# Fitting an antibody to the loops of GloC

How does an antibody cover exposed hydrophobic side chains when charged groups and bare backbone lie right beside them? Shielding a greasy surface from water is generally favorable, but burying a polar group without a partner has a cost. That was the problem posed by this site on GloC, a hydroxyacylglutathione hydrolase from Clostridiaceae.

The target sequence was: MKMSVIQAGAYMTNCYMIIDENTNESIVIDPGDAPDALLKAFKATKTKLSFILLTHGHADHTAAVSEFKKEFGVDVYMNEDDSKLINSGEYMFGTTSENATKCVSDGDELQFGDIKIKCIKTPGHTPGGMCYLIGNCLFSGDTLFNSSIGRTDFPGGNFQTLIDAIKNKLMKLDENIVVYPGHGEKTTIGYEKTHNPFI

The starting antibody Fv was: VH: QVQLVQSGAEVKKPGASVKVSCKASGYTFTYYYMNWMRQAPGQGLEWMGWIFAYTDKTTYADKFQGRVTFTLDTSISTAYMELSRLRSDDTAVYYCARGIIGAPGGRIIDIWGQGTLVTVSS VL: DVVMTQSPLSLPVTLGQPASISCRSSQSFLNGYEISFLHWYLQKPGQSPQLLIYELSNRASGVPDRFSGSGSGTDFTLKISRVEAEDVGVYYCMQMRDHRATFGQGTKLEIK

Backbone model:
């Protein structure tokens, strides 16, 4: 498995491009802005895009989705609760052209090439926040950051819901799992268990 | 309306302790930080540390470690700062201020109390 | 600790003219979402500090659009496009890297 990170937009959103080196199939997680730059970077991988994953429905994680859909014609996955908020035009959420074409739920498994993806629903930053576990890598979106957690004061956010999701689902994972957040530097489950001031 | 109301001015002698209260209203107290700052007469702002109401976890600025204690009474939405072994250079206005989680995972101090003057003189 | 250094410390300005306040950090803010850690406050005479600009460039509620923030790395700037009488006070930059805050020394803005 090979991974690239491209930061995009005013909030430096981490867009992850993940490649199965054996099959040359790939996915994109949170194409958040700068569609021309992200498309150029993706095309340089010379891989077949299988689908797009969204950790949540906020605009800074979705803003280049429509250009990727148009270019590659692939499905876009997100949790239904955030997809509904996009359709209703909710503040801070993306537009309908950026919305999912398919939904994922807690416990679902996706696959591209030979690589399996475990979907973990972690509401609280948004009602439909998702983390994606791929091998030993957890793509946490805006649920868990290095030494921080997602804010919960936007529509659909709830602090207690987020804390419960982190403690009951993420802190139960293997301590060596590497967390790749929606913003900022990577961390590990083990580090956050002992050093995160919010947990 | 979010509001932080602090206890009244105090006059203390060197070696004593002071405990300043900060009563919060208009928001869910346990979901936010409380920061403490001070400002000596004619001087700039100095951060003393914070307490997170949900976890009771504290962080103290190095300068105050060992002399300052932050506590909470969540039943009355009130934060406390206690500073011990007072010196004349502890004379300052002490502020509480609410901290929120910013995007993307940053921190913001957004609402300040009115300040509490603590005078330390012999 | 990250040291924040402001300049100038005293800023006399003619009404209606622009003003610019510089803030420099002792360490570079090049990691990830570093802009999330830099904020500006205004303390008007006799008042508590109030949030002016959060996360580098976002105006707090009720702050006029003549205020703007920018910067990167170690160098950050607050600009006022047209100074008004109500802008008098002391301006502070503040950072909160690693959950530990430090303030600049303050810049006193006065009307000439």
């Amino acid at each position: 498995m090979k991974m690239s990170v491209i930061q995009a937009g005013a909030y430096m959103t981490n867009c992850y491009m993940i490649i199965d080196e054996n099959t040359n199939e790939s996915i994109v997680i949170d194409p958040g802005d700068a569609p021309d730059a992200l498309l150029k970077a993706f095309k340089a991988t010379k891989t077949k895009l299988s689908f797009i994953l969204l950790t949540h429905g906020h605009a800074d994680h979705t803003a280049a989705v429509s250009e990727f859909k148009k270019e590659f014609g692939v499905d876009v996955y997100m949790n239904e609760d955030d997809s509904k908020l996009i359709n209703s035009g909710e503040y801070m959420f993306g537009t309908t052209s950026e919305n999912a074409t398919k939904c994922v739920s807690d416990g679902d498994e996706l696959q591209f090439g030979d690589i399996k993806i475990k979907c973990i629903k972690t509401p609280g930053h948004t009602p439909g926040g998702m983390c994606y576990l791929i091998g030993n890598c957890l793509f946490s979106g805006d649920t868990l950051f290095n030494s921080s957690i997602g804010r919960t004061d936007f529509p659909g956010g709830n602090f207690q819901t987020l804390i419960d999701a982190i403690k009951n689902k993420l802190m139960k994972l293997d301590e060596n799992i590497v967390v790749y957040p929606g913003h900022g530097e990577k961390t590990t489950i083990g580090y956050e268990k002992t050093h995160n001031p919010f947990i | 309306q979010v509001q932080l109301v602090q206890s009244g001015a105090e006059v203390k002698k060197p070696g004593a302790s002071v405990k300043v209260s900060c009563k919060a209203s208009g928001y869910t107290f346990t979901y936010y930080y409380m920061n403490w700052m001070r400002q000596a007469p004619g001087q700039g702002l100095e951060w003393m540390g914070w307490i997170f109401a949900y976890t009771d976890k504290t962080t103290y600025a190095d300068k105050f470690q060992g002399r300052v204690t932050f506590t909470l009474d969540t039943s009355i939405s009130t934060a406390y700062m206690e500073l011990s072994r007072l010196r004349s250079d502890d004379t300052a206005v002490y502020y509480c201020a609410r901290g929120i989680i910013g995007a993307p995972g940053g921190r913001i101090i957004d609402i300040w109390g009115q300040g509490t003057l603590v005078t330390v003189s012999s | 600790d990250v040291v924040m250094t402001q300049s100038p410390l005293s800023l006399p300005v003619t009404l209606g003219q622009p003003a610019s306040i510089s803030c420099r950090s002792s360490q570079s803010f090049l990691n990830g979402y570093e802009i999330s850690f830099l904020h500006w406050y205004l303390q008007k005479p006799g008042q508590s500090p109030q949030l002016l600009i959060y996360e580098l460039s976002n105006r707090a509620s009720g702050v006029p659009d003549r205020f703007s923030g920018s910067g990167s790395g170690t160098d950050f700037t607050l600009k006022i496009s047209r100074v008004e009488a109500e802008d008098v006070g002391v301006y502070y930059c503040m950072q909160m890297r690693d959950h530990r805050a430090t303030f600049g020394q303050g810049t006193k803005l006065e009307i000439k």

Every structure and every effect on binding here came from a model that predicted the complex and assessed its interface, and nothing was measured. Residues are numbered sequentially along each chain, and antibody residues are marked heavy or light. Each candidate was compared with its parent, the best design up to that point.

## Light I35D

The first replacement put aspartate at light I35, a CDR-L1 residue that only grazed target A10.

The candidate outperformed the starting design in silico and became the parent. The aspartate found no lasting partner, and heavy Y33 lost its contact with target F198. The contacts did not explain the gain, although a position facing mostly water may have suited a charged side chain.

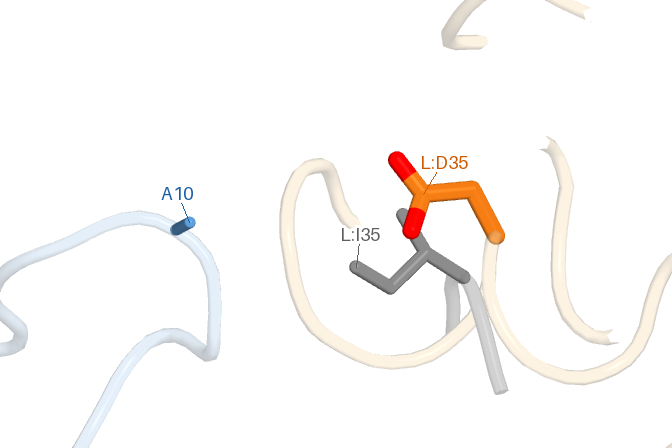
Light I35D near target A10, with the old side chain in gray, the new one in orange and the target in blue. Dashes in these pictures mark polar contacts in a single prediction; the discussion ignores those that don't recur across predictions.

## Light Y33W

In the same loop, light Y33 rested against target M12, H183 and G184. This candidate enlarged it to tryptophan.

The modelled interface was essentially unchanged in quality, and the parent stayed. Tryptophan kept only the contact with target G184, so the larger ring appeared tolerable without adding anything.

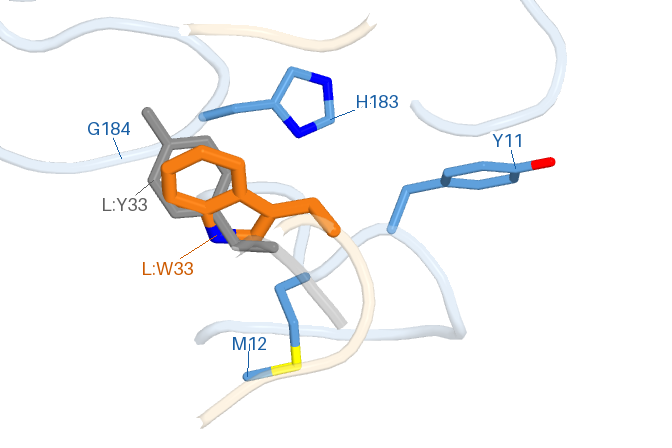
Light Y33W with target Y11, M12, H183 and G184.

## Heavy T55Y

Over in CDR-H2, heavy T55 hydrogen-bonded to the backbone of target P197 and lay against target F198 and I199. It was replaced by tyrosine.

The modelled interface deteriorated sharply, and the replacement was dropped. The antibody could no longer be placed reliably. Both residues carry a hydroxyl, but tyrosine holds it much farther out, so it probably missed the backbone partner while crowding its neighbors.

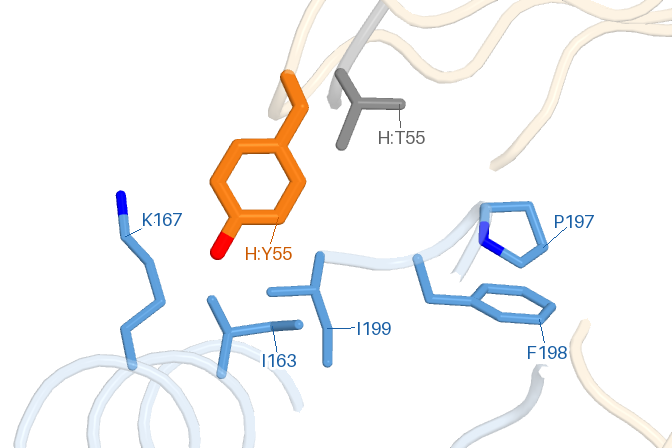
Heavy T55Y with target I163, K167 and P197 through I199.

## Heavy G102Y and heavy R107I

Two CDR-H3 replacements came together. Heavy G102, which brushed target R151, became tyrosine. Heavy R107, which touched target F198 and hydrogen-bonded to target S148 and the S147 backbone, became isoleucine.

This candidate underperformed badly in silico and was discarded, with no dependable pose to inspect. A ring in place of glycine could have distorted the loop, or isoleucine could have been a poor neighbor for the serines, but the effects could not be separated.

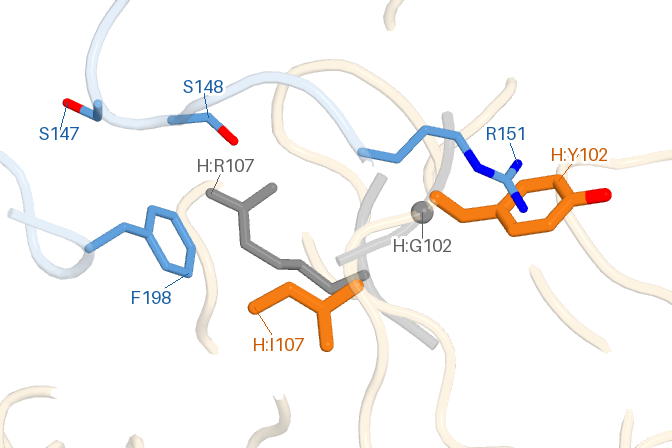
Heavy G102Y and R107I with target S147, S148, R151 and F198.

## Heavy W50Y and light Y33F

Heavy W50 in CDR-H2 leaned on target P197, while light Y33 met target M12, H183 and G184. Both stayed aromatic, becoming tyrosine and phenylalanine respectively.

A large deterioration of the modelled interface followed, and the parent was kept. No trustworthy arrangement emerged. Less ring surface over the proline, the missing light-chain hydroxyl, or both might have been responsible.

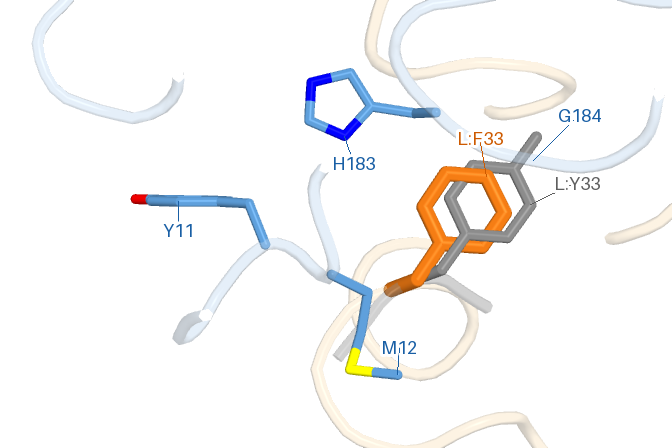
Light Y33F with target Y11, M12, H183 and G184.

## Heavy G102A

This candidate added just a methyl group to heavy G102, at the fringe of target R151.

It underperformed the parent in silico and was set aside. Alanine made the same marginal contact, so the contacts offered no explanation. The loop may have needed the backbone freedom of glycine, which would also fit the earlier result involving tyrosine.

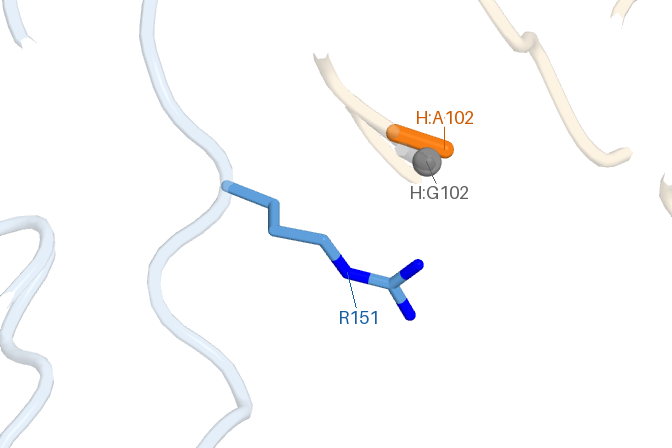
Heavy G102A beside target R151.

## Heavy T55L

Leucine was tried next at heavy T55, the threonine that touched target F198 and I199 and bonded to the P197 backbone.

In silico, the candidate underperformed by a wide margin, and threonine stayed. There was no reliable pose. Leucine's side chain cannot form a hydrogen bond, and together with the tyrosine result this suggested a tight spot suited to a short, polar residue.

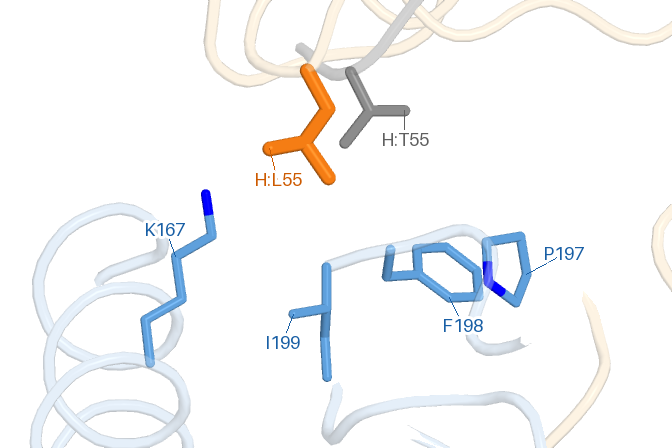
Heavy T55L with target K167, P197, F198 and I199.

## Heavy Y31W and light S36K

Heavy Y31 in CDR-H1, which lay against target F159, became tryptophan. Light S36 in CDR-L1, which had no consistent target contact, became lysine.

The modelled interface improved, and both replacements entered the parent. Tryptophan reached target Q160 as well as F159, while lysine settled against target Y11. The long hydrocarbon stem of lysine can lie along an aromatic ring, so added coverage at either position was a plausible cause, but neither could be credited alone.

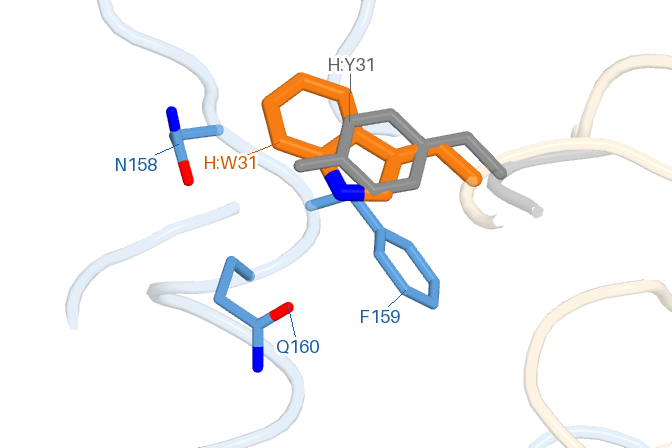
Heavy Y31W with target N158, F159 and Q160.

## Heavy A103Y

Back in CDR-H3, heavy A103 made only glancing contact with target R151. It was replaced by tyrosine.

The candidate ran level with the parent in silico and was not adopted. Tyrosine touched target Y11 and H183 and hydrogen-bonded to the Y11 backbone, while heavy I101 reached target F159. However, light H99 lost its bond to the target S147 backbone and its contact with target P197. The gains and losses may have cancelled.

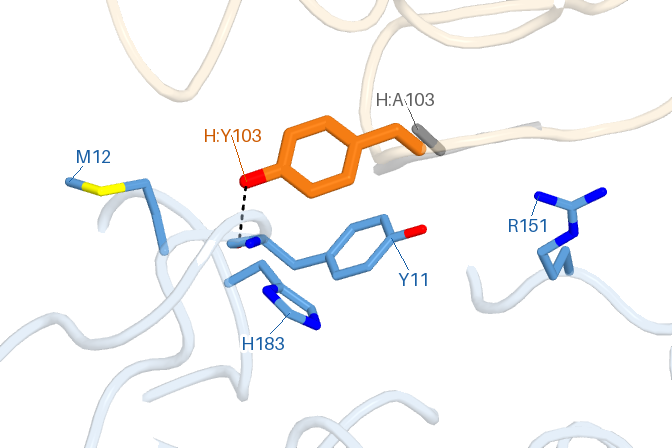
Heavy A103Y with target Y11, M12, R151 and H183.

## Heavy W31Y and heavy I101L

Heavy W31, touching target F159 and Q160, reverted to tyrosine. At the same time, leucine replaced heavy I101, a CDR-H3 residue nestled among target I149, R151 and F198.

The modelled interface deteriorated, so neither replacement was kept. Tyrosine lost target Q160, leucine lost target I149, and a salt bridge between light E55 and target R151 disappeared. Isoleucine's branching may have fitted better than leucine's, though this pair could not establish that.

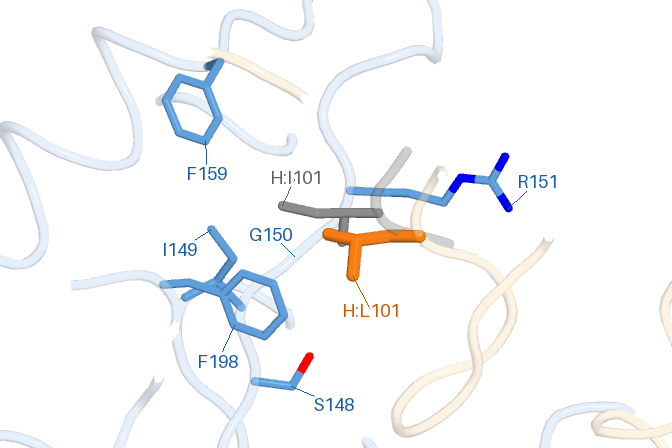
Heavy I101L with target S148 through R151, F159 and F198.

## Heavy R107N

In the current parent, heavy R107 simply lay against target F198. This candidate shortened it to a neutral asparagine.

It strongly outperformed the parent in silico and took its place. Asparagine itself made no persistent target contact. Elsewhere, heavy I100 gained target D153 and heavy I101 gained target F159, while heavy P104 left target H183, light Y33 left target G184, and light H99 left target P197.

Removing a long, positive side chain may have let CDR-H3 settle differently on a surface that already carried R151. Isoleucine had also removed the charge, but it was nonpolar and had arrived with heavy G102Y.

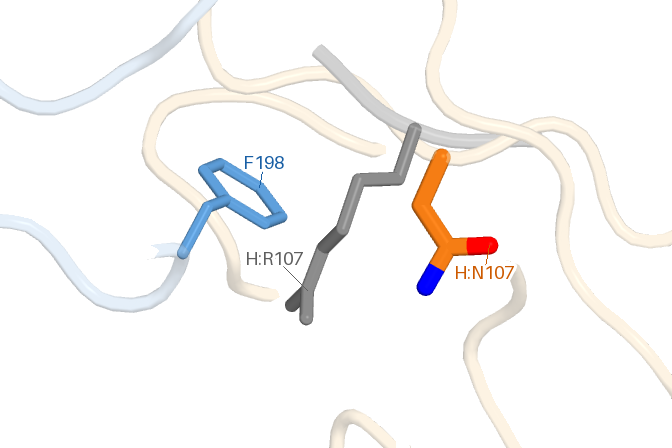
Heavy R107N near target F198.

## Heavy W50I and heavy P104Y

Isoleucine replaced heavy W50, which covered target P197, and tyrosine replaced heavy P104, which met target F145 from CDR-H3.

The pair underperformed in silico and was dropped. Tyrosine touched target H183 and bonded to the target Y11 backbone, but isoleucine made no stable contact. Heavy F52 traded target F159 for P197, and light Y33 regained target G184. Heavy I100 lost target D153, and light H99 lost target F198. Losing either tryptophan's broad face or proline's rigidity could have outweighed the new contacts.

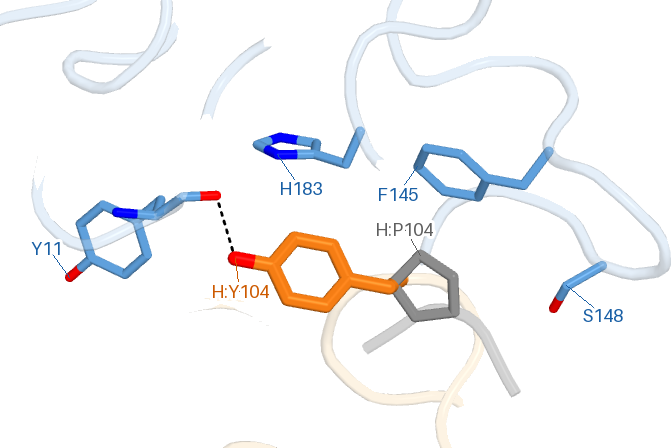
Heavy P104Y with target Y11, F145, S148 and H183.

## Light Y33V and light H99M

Light Y33, now touching and hydrogen-bonding to target H183, became valine. Light H99 in CDR-L3, which bonded to the target S147 backbone and touched target F198, became methionine.

Here the modelled interface deteriorated, and the parent remained. Valine touched target M12, while methionine had no regular partner. Light K36 gained a hydrogen bond to the target A10 backbone, light E55 gained one to target Y11, and heavy W31 reached target N158. Meanwhile, heavy T55 and K57 lost their bonds to the backbone of target P197 and I199 respectively, and heavy T55 slipped off I199. Removing the polar groups may have shifted the whole antibody, with neither replacement clearly to blame.

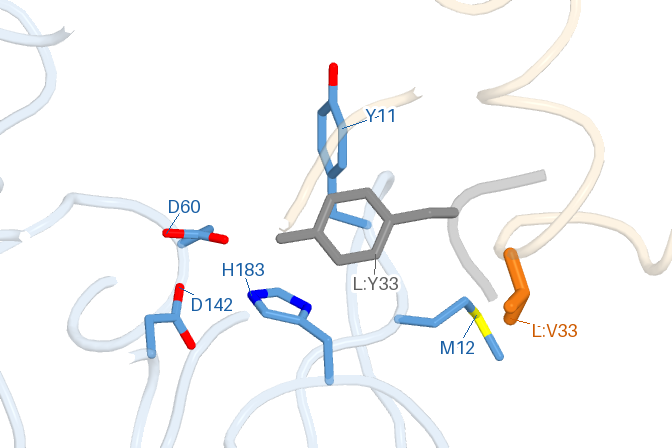
Light Y33V with target Y11, M12, D60, D142 and H183.

## Heavy W31A

This candidate cut heavy W31, which spanned target F159 and Q160, down to alanine.

The modelled interface held about steady, and tryptophan was retained. Alanine still touched target F159. Heavy Y54 gained a hydrogen bond to target K167, and heavy A103 and P104 reached target Y11 and H183 respectively. Heavy T55 lost target I199, and heavy K57 lost its bonds to the target N196 and I199 backbone. A large ring thus seemed dispensable here, hinting that light S36K and heavy I101L had mattered more in their respective pairs.

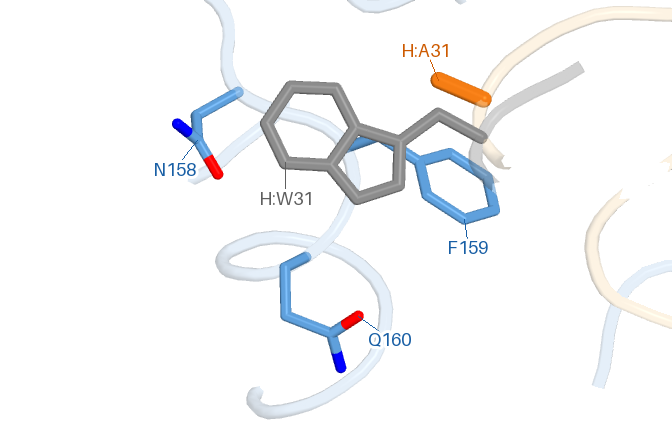
Heavy W31A with target N158, F159 and Q160.

## Heavy I101E

Heavy I101 sat among target I149, R151, F159 and F198. Glutamate put a negative charge at this position beside the arginine.

The candidate severely underperformed in silico and was rejected, yielding no credible pose. Any attraction to target R151 probably could not repay burying a carboxylate among hydrophobic side chains.

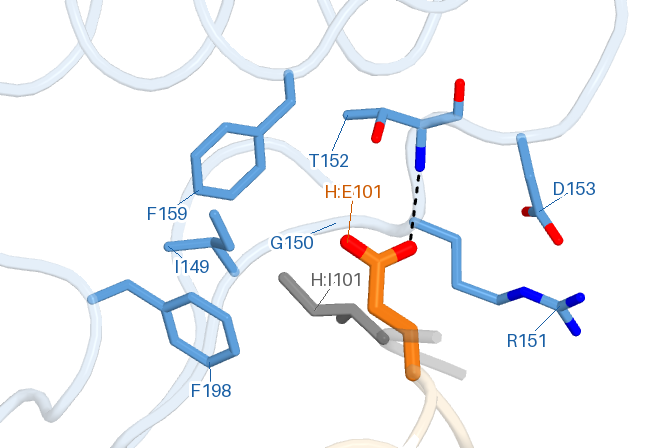
Heavy I101E with target I149 through D153, F159 and F198.

## Light I35D and S36K with heavy Y31W and R107N

The best design carried these four replacements. It far outperformed the start in silico, and its interface was predicted with confidence.

Its sequence was: VH: QVQLVQSGAEVKKPGASVKVSCKASGYTFTWYYMNWMRQAPGQGLEWMGWIFAYTDKTTYADKFQGRVTFTLDTSISTAYMELSRLRSDDTAVYYCARGIIGAPGGNIIDIWGQGTLVTVSS VL: DVVMTQSPLSLPVTLGQPASISCRSSQSFLNGYEDKFLHWYLQKPGQSPQLLIYELSNRASGVPDRFSGSGSGTDFTLKISRVEAEDVGVYYCMQMRDHRATFGQGTKLEIK

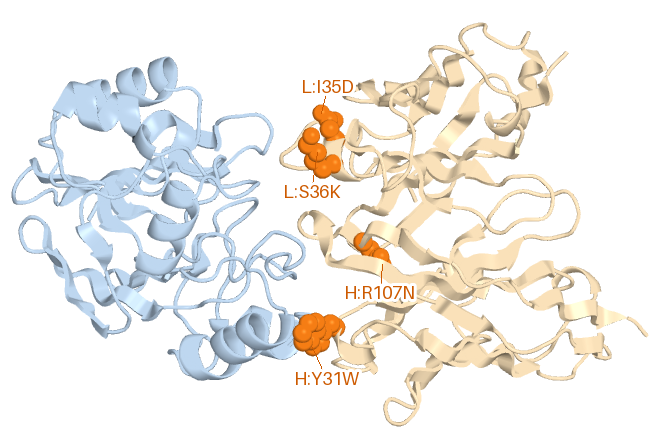
The whole final complex, with the target in pale blue, the antibody in pale orange and the replaced side chains as orange spheres.

## What the predictions favored

The predictions favored hydrophobic cover over target F159, P197 and F198, supplied by aromatic heavy Y33, W50, F52 and Y54 and by the branched aliphatic heavy I101. Around it, they favored polar partners: short heavy T55, long heavy K57 and light H99 for exposed backbone, light Y33 for target H183, and acidic light E55 for target R151.

They also preferred glycine at heavy 102, asparagine over arginine at heavy 107, and aspartate over isoleucine at light 35. Lysine at light 36 may have helped, while heavy 31 and 103 tolerated very different sizes. The things to avoid, on this computed evidence, were bulk at heavy 55, negative charge at heavy 101 and a side chain at heavy 102. Shrinking heavy W50 also looked risky, although it was tested only in pairs.